Designing an antibody against a PTS EIIB domain

The surface this antibody covers has three parts: a glycine-rich loop, the helix that follows it, and a neighbouring strand with acidic residues on and just beyond it. It belongs to a PTS EIIB type-3 domain-containing protein from Erysipelotrichales. Every structure and outcome here is a model's prediction, unverified by experiment.

Target sequence: MKILLVCAGGLSSSIVMKKVRKYGEEIGEDIVIEAVGVADCEEEAQKGYDCVLTAPQVRNRFKELQKMVSIPIEAMAPQDYAIGNAKNIVALAKKISAGKA

Starting antibody Fv: VH: DVQLQESGPSLVKPSQTLSLTCSVTGDSITSDAWSWIRKFPGNRLEYMGYVTAGGSTDYNPSLKSRISITRDTSKNQYYLDLNSVTTEDTATYYCANEDDGYWGQGTLVTVSA VL: DIVLTQSPATLSVTPGNSVSLSCRASQSVYKNLHWYQQKSHESPRLLIKYASELHSGIPSRFSGSGSGTDFTLSINSVETEDFGMYFCQQSYGFPNTFGGGTKLEIK

In silico complex, binder last:
């Protein structure tokens, strides 16, 4: 599972990435997660990601981002992003990646 | 406008606990993540740790046995406690909301016998 | 920890000229690299997020580029207010780390 996280803030994105990577280790899954800002989303999304997850802080750009990417994309719940709820974040990624077909 | 202000002693003796307060105005500390960062003489910056919107914390492993970050949501403040300080802990201490680029002014803490 | 190496340590420039500051990471941080300016007795000022995104209120003479391990902060037509310290910071791996800084000074 390879997740592209679109964020507005470096600290919150680092918290999410850390917790998702640790959760992947705990459940025995190879989970890759990388973060970019809005400006690089279109280019980065073409590099073999399974899905895009957007931070609540960029919700006003969601429809724009949705038009730019050809892979599944969804906004994270604000609470899950704020605390880095890795279980819910990974579950969302799996849900939208399974529905891509 | 979000503003952060560090307060606390400017001089601490070795082996004591360094305790600092960050007072936040213009936003609730329960809506974002908040950090402590210090700058040593010679311009080296070190990330100390953070508290999340939900109140969970994580610390730089180099400080893990000595550091505590807590908060009081009713006062909209969060705190740094650094135990068992030495002269190597002399630095300017900043509180910050890095996501939005808000930093306090910094407070110099000198650890000296 | 991910080590960020900034070069040069000091850069002397005549106002009106353009400069580039380098930050090199010990491993890939993708685009998770941010640039700060810090003048004497001031707090750090966020300039650039995610390698190339200009922070709100920052003059357009500042720009950033790079990904992976090699990053550049460019200042087009340096003004006297730009002299001071510049730091890069990575947010890819915790603990987040900072570079050693580049001092931009008048020639």
């Amino acid at each position: 599972m390879k997740i592209l996280l679109v964020c507005a803030g470096g600290l919150s994105s680092s918290i999410v990435m850390k917790k998702v990577r640790k959760y992947g280790e705990e459940i025995g899954e190879d989970i890759v997660i990388e973060a970019v800002g809005v400006a690089d989303c279109e280019e980065e999304a073409q590099k073999g990601y399974d899905c895009v997850l957007t931070a609540p802080q960029v919700r006003n750009r969601f429809k724009e981002l949705q038009k730019m990417v050809s892979i599944p994309i969804e906004a994270m719940a604000p609470q899950d992003y704020a605390i880095g709820n890795a279980k819910n974040i990974v579950a969302l990624a799996k849900k939208i990646s399974a529905g891509k077909a | 406008d979000v503003q952060l202000q560090e307060s606390g002693p400017s001089l601490v003796k070795p082996s004591q606990t360094l305790s600092l307060t960050c007072s936040v105005t213009g936003d609730s500390i329960t809506s974002d993540a908040w950090s402590w960062i210090r700058k040593f003489p010679g311009n080296r910056l070190e990330y100390m740790g953070y508290v999340t919107a939900g109140g969970s914390t994580d610390y730089n492993p180099s400080l893990k046995s000595r550091i505590s970050i807590t908060r009081d949501t009713s006062k909209n403040q969060y705190y740094l406690d650094l135990n068992s300080v030495t002269t190597e802990d002399t630095a300017t201490y900043y509180c910050a909301n890095e996501d939005d680029g808000y930093w306090g002014q910094g407070t110099l803490v000198t650890v000296s016998a | 920890d991910i080590v960020l190496t900034q070069s040069p340590a000091t850069l002397s420039v005549t106002p009106g000229n353009s400069v580039s500051l380098s930050c090199r990471a010990s491993q890939s941080v993708y685009k998770n690299l941010h640039w700060y300016q810090q003048k004497s007795h001031e707090s750090p000022r966020l300039l650039i997020k995610y390698a190339s995104e200009l922070h709100s209120g920052i003059p357009s003479r500042f720009s950033g580029s790079g990904s992976g391990t090699d990053f550049t902060l460019s200042i087009n037509s340096v003004e006297t207010e730009d002299f001071g310290m510049y730091f890069c910071q990575q947010s890819y791996g915790f603990p987040n780390t900072f570079g050693g800084g580049t001092k931009l000074e008048i020639k």

Antibody residues are marked VH or VL, and residues without a chain label belong to the target. Numbering is sequential along each chain.

At the start, VH Asp99 hydrogen-bonds to the backbone of Gly10, Leu11 and Ser12, where loop becomes helix. VH Tyr50 lies against Leu11 and Ile15, VH Asp58 pairs with Lys18, and VL spans the loop and the stretch from Glu34 to Asp40. Each design mutates the best one so far, the incumbent, and is compared with it.

1. How would VL S91R and Y92R, in CDR-L3, change the interaction with the target? Result: they are predicted to strengthen it, and this becomes the incumbent. VL Arg91 touches Gly10, as the serine did. VL Arg92 trades the tyrosine's packing against Met17, Arg21 and Glu34 for a salt bridge to Glu34. That pairing may outweigh the like charge of nearby Arg21, though neither mutation is tested alone.

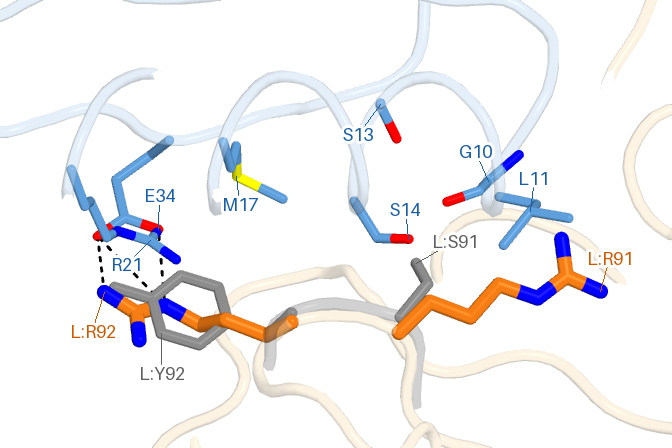
VL S91R and Y92R near Gly10, Met17, Arg21 and Glu34, with old side chains gray, new ones orange and target residues blue. Each close-up shows one of several predicted models, with close polar atoms joined by dashes; only those that persist from model to model count as bonds in the text.

2. Would you keep the VH D32Y variant, in CDR-H1, or drop it? Result: drop it; predicted binding suffers. The aspartate only grazes Ser12, and the tyrosine finds no lasting partner. Across the interface, VL Glu53 loses its hold on Gly37 through Ala39, so the cost may be indirect.

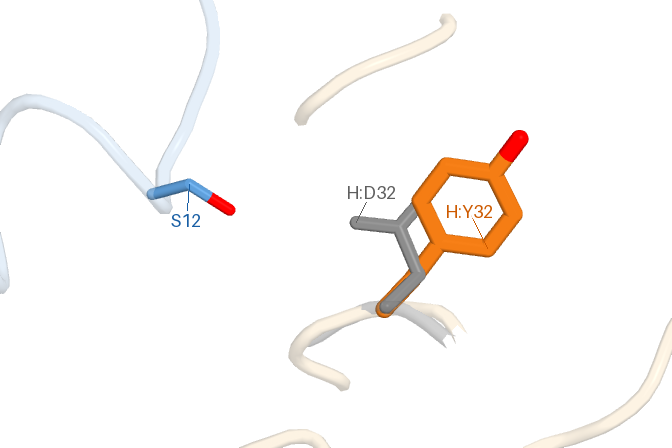
VH D32Y beside Ser12.

3. How does the variant with VL Y50M and E53M, in CDR-L2, fare against the incumbent? Result: it fares better in the model and takes over. VL Met50 keeps the tyrosine's contacts with Cys7, Gly9, Ala35 and Val36, without its hydrogen bonds. VL Met53 settles against Ala8, removing a negative charge that sat close to Asp40, and VL Arg91 gains a hydrogen bond to the Gly9 backbone. Relief of repulsion is a plausible reason, but either methionine could contribute.

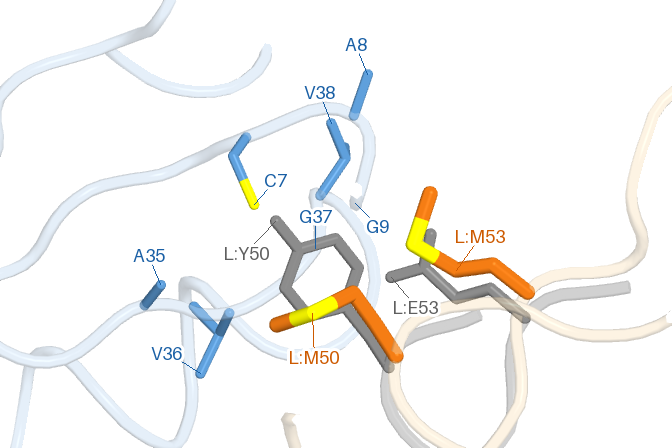
VL Y50M and E53M with Cys7, Ala8, Gly9, Ala35 and Val36.

4. How would you describe the impact of VL N32T, in CDR-L1, on binding? Result: strongly negative, the model predicts. The asparagine brushes Met17 and Ala35, the threonine only Ala35, while VL Lys49 and VL Met53 lose packing against the loop. A branched side chain may fit poorly here, but these contacts hardly explain so large a drop.

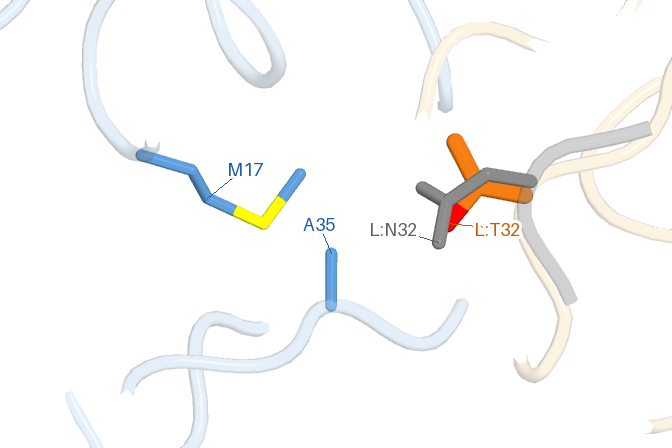
VL N32T near Met17 and Ala35.

5. What would VL Y30G, in CDR-L1, and VL R92Y do to the interaction? Result: they are expected to weaken it greatly. Glycine removes the ring that rests on Glu34, and the restored VL Tyr92 offers that glutamate packing and a hydrogen bond in place of a salt bridge. Glu34 thus loses an aromatic neighbour and a countercharge, and either loss could matter.

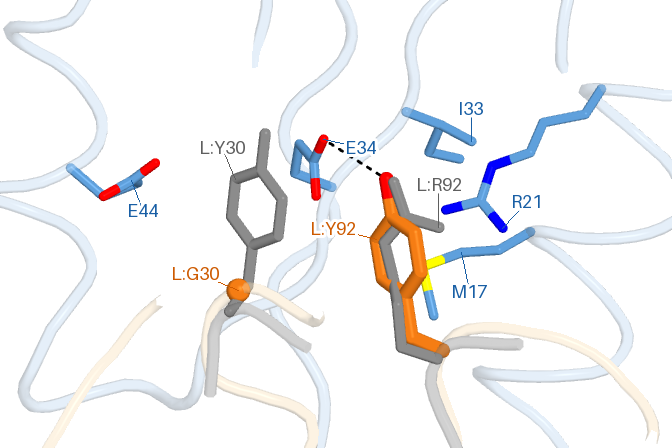
VL Y30G and R92Y around Arg21, Glu34 and Glu44.

6. Is the variant with VH A53L, in CDR-H2, and VL R91S one to keep? Result: drop it; modelled binding suffers. VH Leu53 touches Ala82, as the alanine already does. VL Ser91 bonds to Ser14 through its backbone, but the arginine's hydrogen bond to Gly9 is gone. The arginine's reach may be what is missed, although the leucine could share the blame.

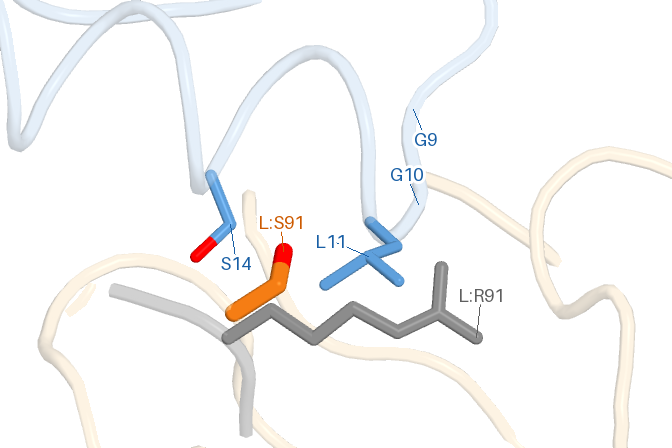
VL R91S with Gly9, Gly10, Leu11 and Ser14.

7. How does VH E98Q, in CDR-H3, together with VL Y30M compare with the incumbent? Result: it is predicted to fare worse. VH Gln98 only skims Leu11, where the glutamate sits closely, and VH Asp99 loses its packing against Ser12. VL Met30 keeps contact with Glu34 and reaches Glu44, apparently without making up for the looser fit at the helix.

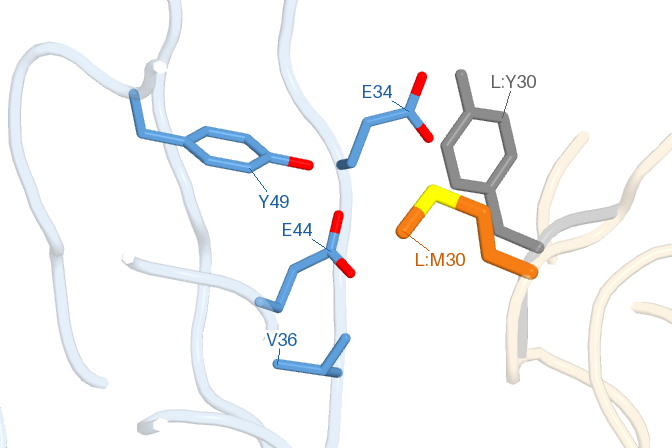
VL Y30M among Glu34, Val36 and Glu44.

8. What is the impact of VH S56A, in CDR-H2, on binding? Result: negative, according to the prediction. The serine hydroxyl hydrogen-bonds to Lys19, which alanine cannot do. As the only mutation, it suggests that this small polar contact is useful, though packing also loosens at Gly9, Leu11 and Ser12.

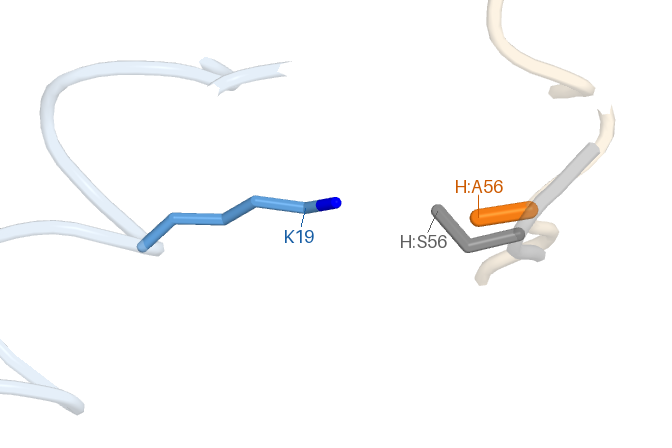
VH S56A beside Lys19.

9. How would VL M50W and S52R, in CDR-L2, change the interaction? Result: they would weaken it sharply, in the model. VL Trp50 adds hydrogen bonds to the Cys7 and Ala8 backbone, and VL Arg52 forms a salt bridge with Asp40, which the serine scarcely reaches. These gains do not explain the outcome. VH Tyr50 loses Leu11, so the added bulk may shift how the antibody sits.

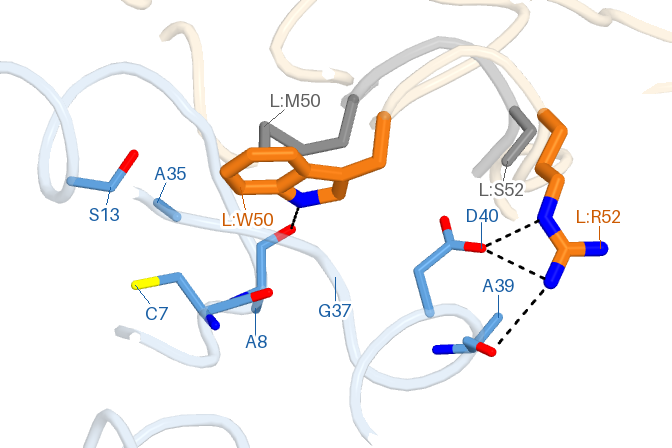
VL M50W and S52R with Cys7, Ala8, Ala39 and Asp40.

10. Would you keep or drop VH A53S with VL F94Y, in CDR-L3? Result: either way; predicted binding hardly shifts, so the incumbent stays. VH Ser53 swaps packing against Ala82 for a hydrogen bond to its backbone, and VL Tyr94 lies against Lys18 like the phenylalanine. The new bond may only repay the cost of taking a hydroxyl out of water.

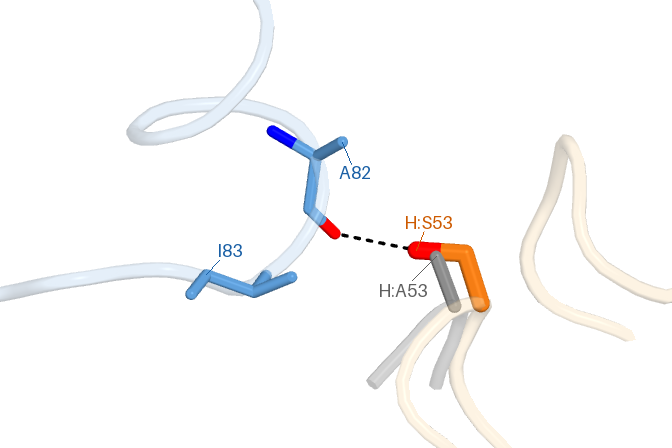
VH A53S near Ala82 and Ile83.

11. How does the pair VH S35V and VL K31Y, in CDR-H1 and CDR-L1, fare? Result: worse than the incumbent, as modelled. VH Val35 makes firmer contact with Leu11 than the serine does. VL Tyr31 spreads over Val36, Asp40 and Glu44 and hydrogen-bonds to Glu44, but gives up the lysine's salt bridge to Asp40. On this acidic patch, charge may be worth more than coverage.

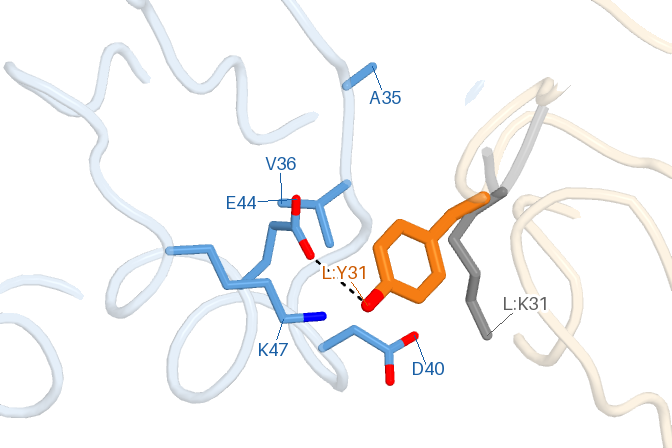
VL K31Y with Val36, Asp40 and Glu44.

12. How would you describe the effect of VH G54S, in CDR-H2, and VH D99S, in CDR-H3? Result: negative for predicted binding. VH Ser54 closes up to Ile83, while VH Ser99 keeps the hydrogen bond to the Leu11 backbone and loses those to Ser12. The first turn of a helix exposes backbone NH groups, and serine is probably too short to satisfy them as aspartate does.

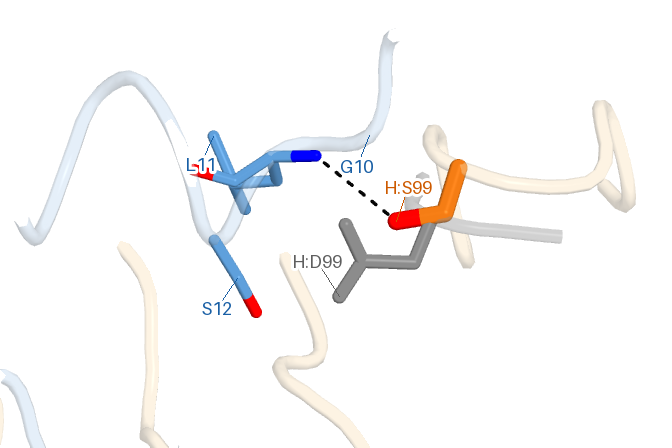
VH D99S at Gly10, Leu11 and Ser12.

13. What would VH D99A with VL R91S do to the interaction? Result: the pair is predicted to weaken it severely. VH Ala99 touches Gly10 and Leu11 but makes none of the aspartate's hydrogen bonds, and VL Ser91 lacks the arginine's bond to Gly9. Both chains lose a polar hold on the same short stretch, which may explain the size of the fall.

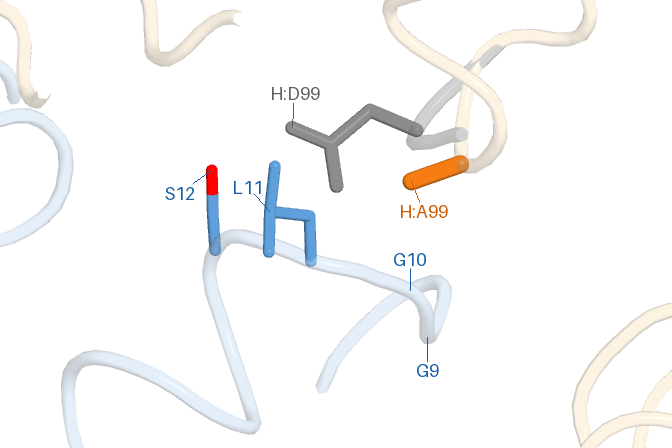
VH D99A with Gly9, Gly10, Leu11 and Ser12.

14. Should VH E98S with VL Y30N be kept or dropped? Result: dropped; computed binding suffers. VH Ser98 stays against Leu11 and adds a backbone-to-backbone hydrogen bond. VL Asn30 leaves Glu34 to bond with Glu44. The cost may lie in the missing ring, or in VH Asp99 again losing its packing against Ser12.

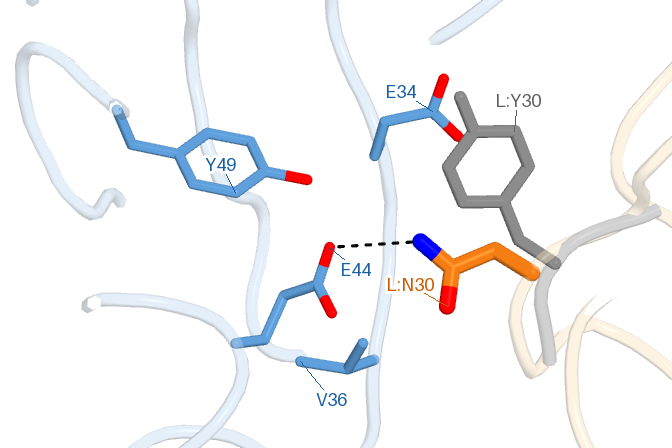
VL Y30N among Glu34, Val36 and Glu44.

15. How does VH S31K, in CDR-H1, fare against the incumbent? Result: it is predicted to fare better, and it is carried forward. The serine has no stable contact, and the lysine merely grazes Ala82, so direct contacts explain little. Elsewhere, VL Asn32 gains a hydrogen bond to Ser14 and VL Arg91 meets Leu11. Those same gains bring no benefit in design 10, leaving the cause uncertain.

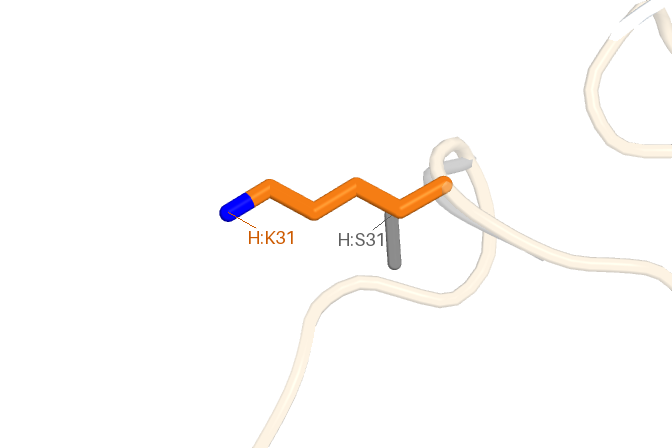
VH S31K, with no target residue close enough to be drawn.

16. What impact do VH D99N and VL S52E have on binding? Result: negligible, the model suggests, and the incumbent stays. VH Asn99 preserves the aspartate's hydrogen bonds to Leu11 and Ser12, hinting that these matter more than the charge. VL Glu52 puts a like charge near Asp40 at no evident cost, though the two mutations could offset each other.

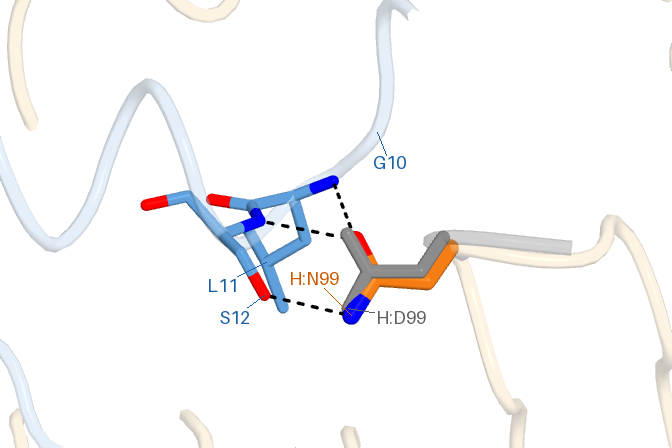
VH D99N at Gly10, Leu11 and Ser12.

17. How would VL S52N change the interaction? Result: it is expected to leave it about the same, and it is not adopted. Asparagine turns the serine's glancing contact with Asp40 into a hydrogen bond. Asp40 already pairs with VL Lys31, so another partner may add little.

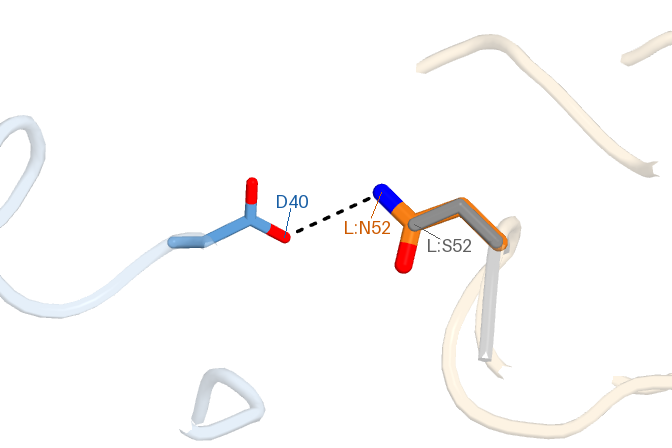
VL S52N beside Asp40.

18. Would you keep VH E98G with VL K31R, or drop it? Result: drop it; predicted binding suffers. VL Arg31 retains the salt bridge to Asp40 and adds packing. VH Gly98 gains a backbone hydrogen bond to Leu11 but has no side chain to lay against it. As in the other designs that replace VH Glu98, VH Asp99 loses packing against Ser12, so the glutamate may help position its neighbour.

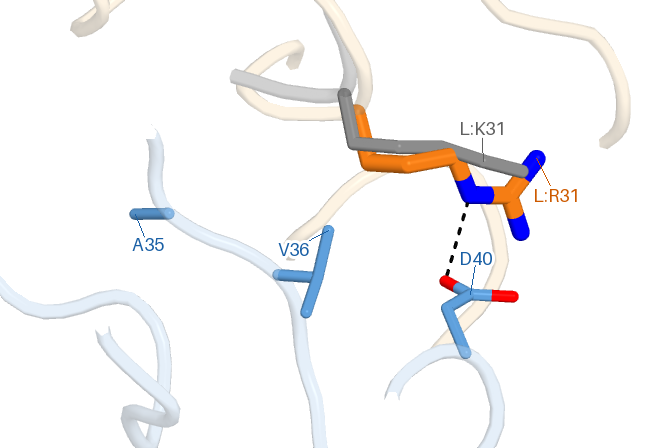
VL K31R with Ala35, Val36 and Asp40.

The best overall is design 15, which carries VH S31K and VL Y50M, E53M, S91R and Y92R. It is predicted to bind far better than the starting antibody, and its interface is modelled with confidence.

Final antibody Fv: VH: DVQLQESGPSLVKPSQTLSLTCSVTGDSITKDAWSWIRKFPGNRLEYMGYVTAGGSTDYNPSLKSRISITRDTSKNQYYLDLNSVTTEDTATYYCANEDDGYWGQGTLVTVSA VL: DIVLTQSPATLSVTPGNSVSLSCRASQSVYKNLHWYQQKSHESPRLLIKMASMLHSGIPSRFSGSGSGTDFTLSINSVETEDFGMYFCQQRRGFPNTFGGGTKLEIK

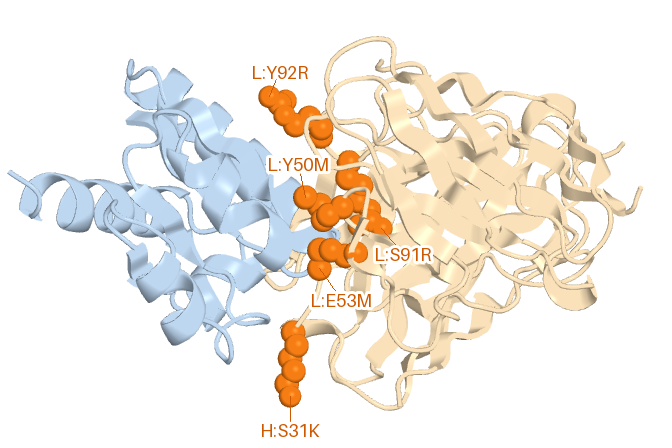
The whole final complex, with the target pale blue, the antibody pale orange and side chains that differ from the start as orange spheres.

So what does this target want? At the start of the helix, the predictions favor a hydrogen-bond acceptor at VH 99 that reaches both Leu11 and Ser12, either aspartate or apparently asparagine. They favor keeping VH Glu98 beside it and VL Arg91 reaching to Gly9. Further along, VH Ser56 supplies a hydroxyl for Lys19, while VH Tyr50 and VH Asp58, never varied, cover Ile15 and pair with Lys18.

On the acidic side, the predictions favor positive charges at VL 31 and VL 92, facing Asp40 and Glu34, with a tyrosine at VL 30. Flexible, uncharged methionines at VL 50 and VL 53 suit the loop. Most of these preferences come from paired mutations and remain inferences. Lysine at VH 31 and asparagine at VL 32 are supported by single mutations, though the reasons are unclear.

The predictions argue against shortening VH 99, stripping Glu34 of its partners, placing threonine at VL 32 or tyrosine at VH 32, and enlarging VL 50 and VL 52 together. On this surface, extra contacts alone are a poor guide to better predicted binding.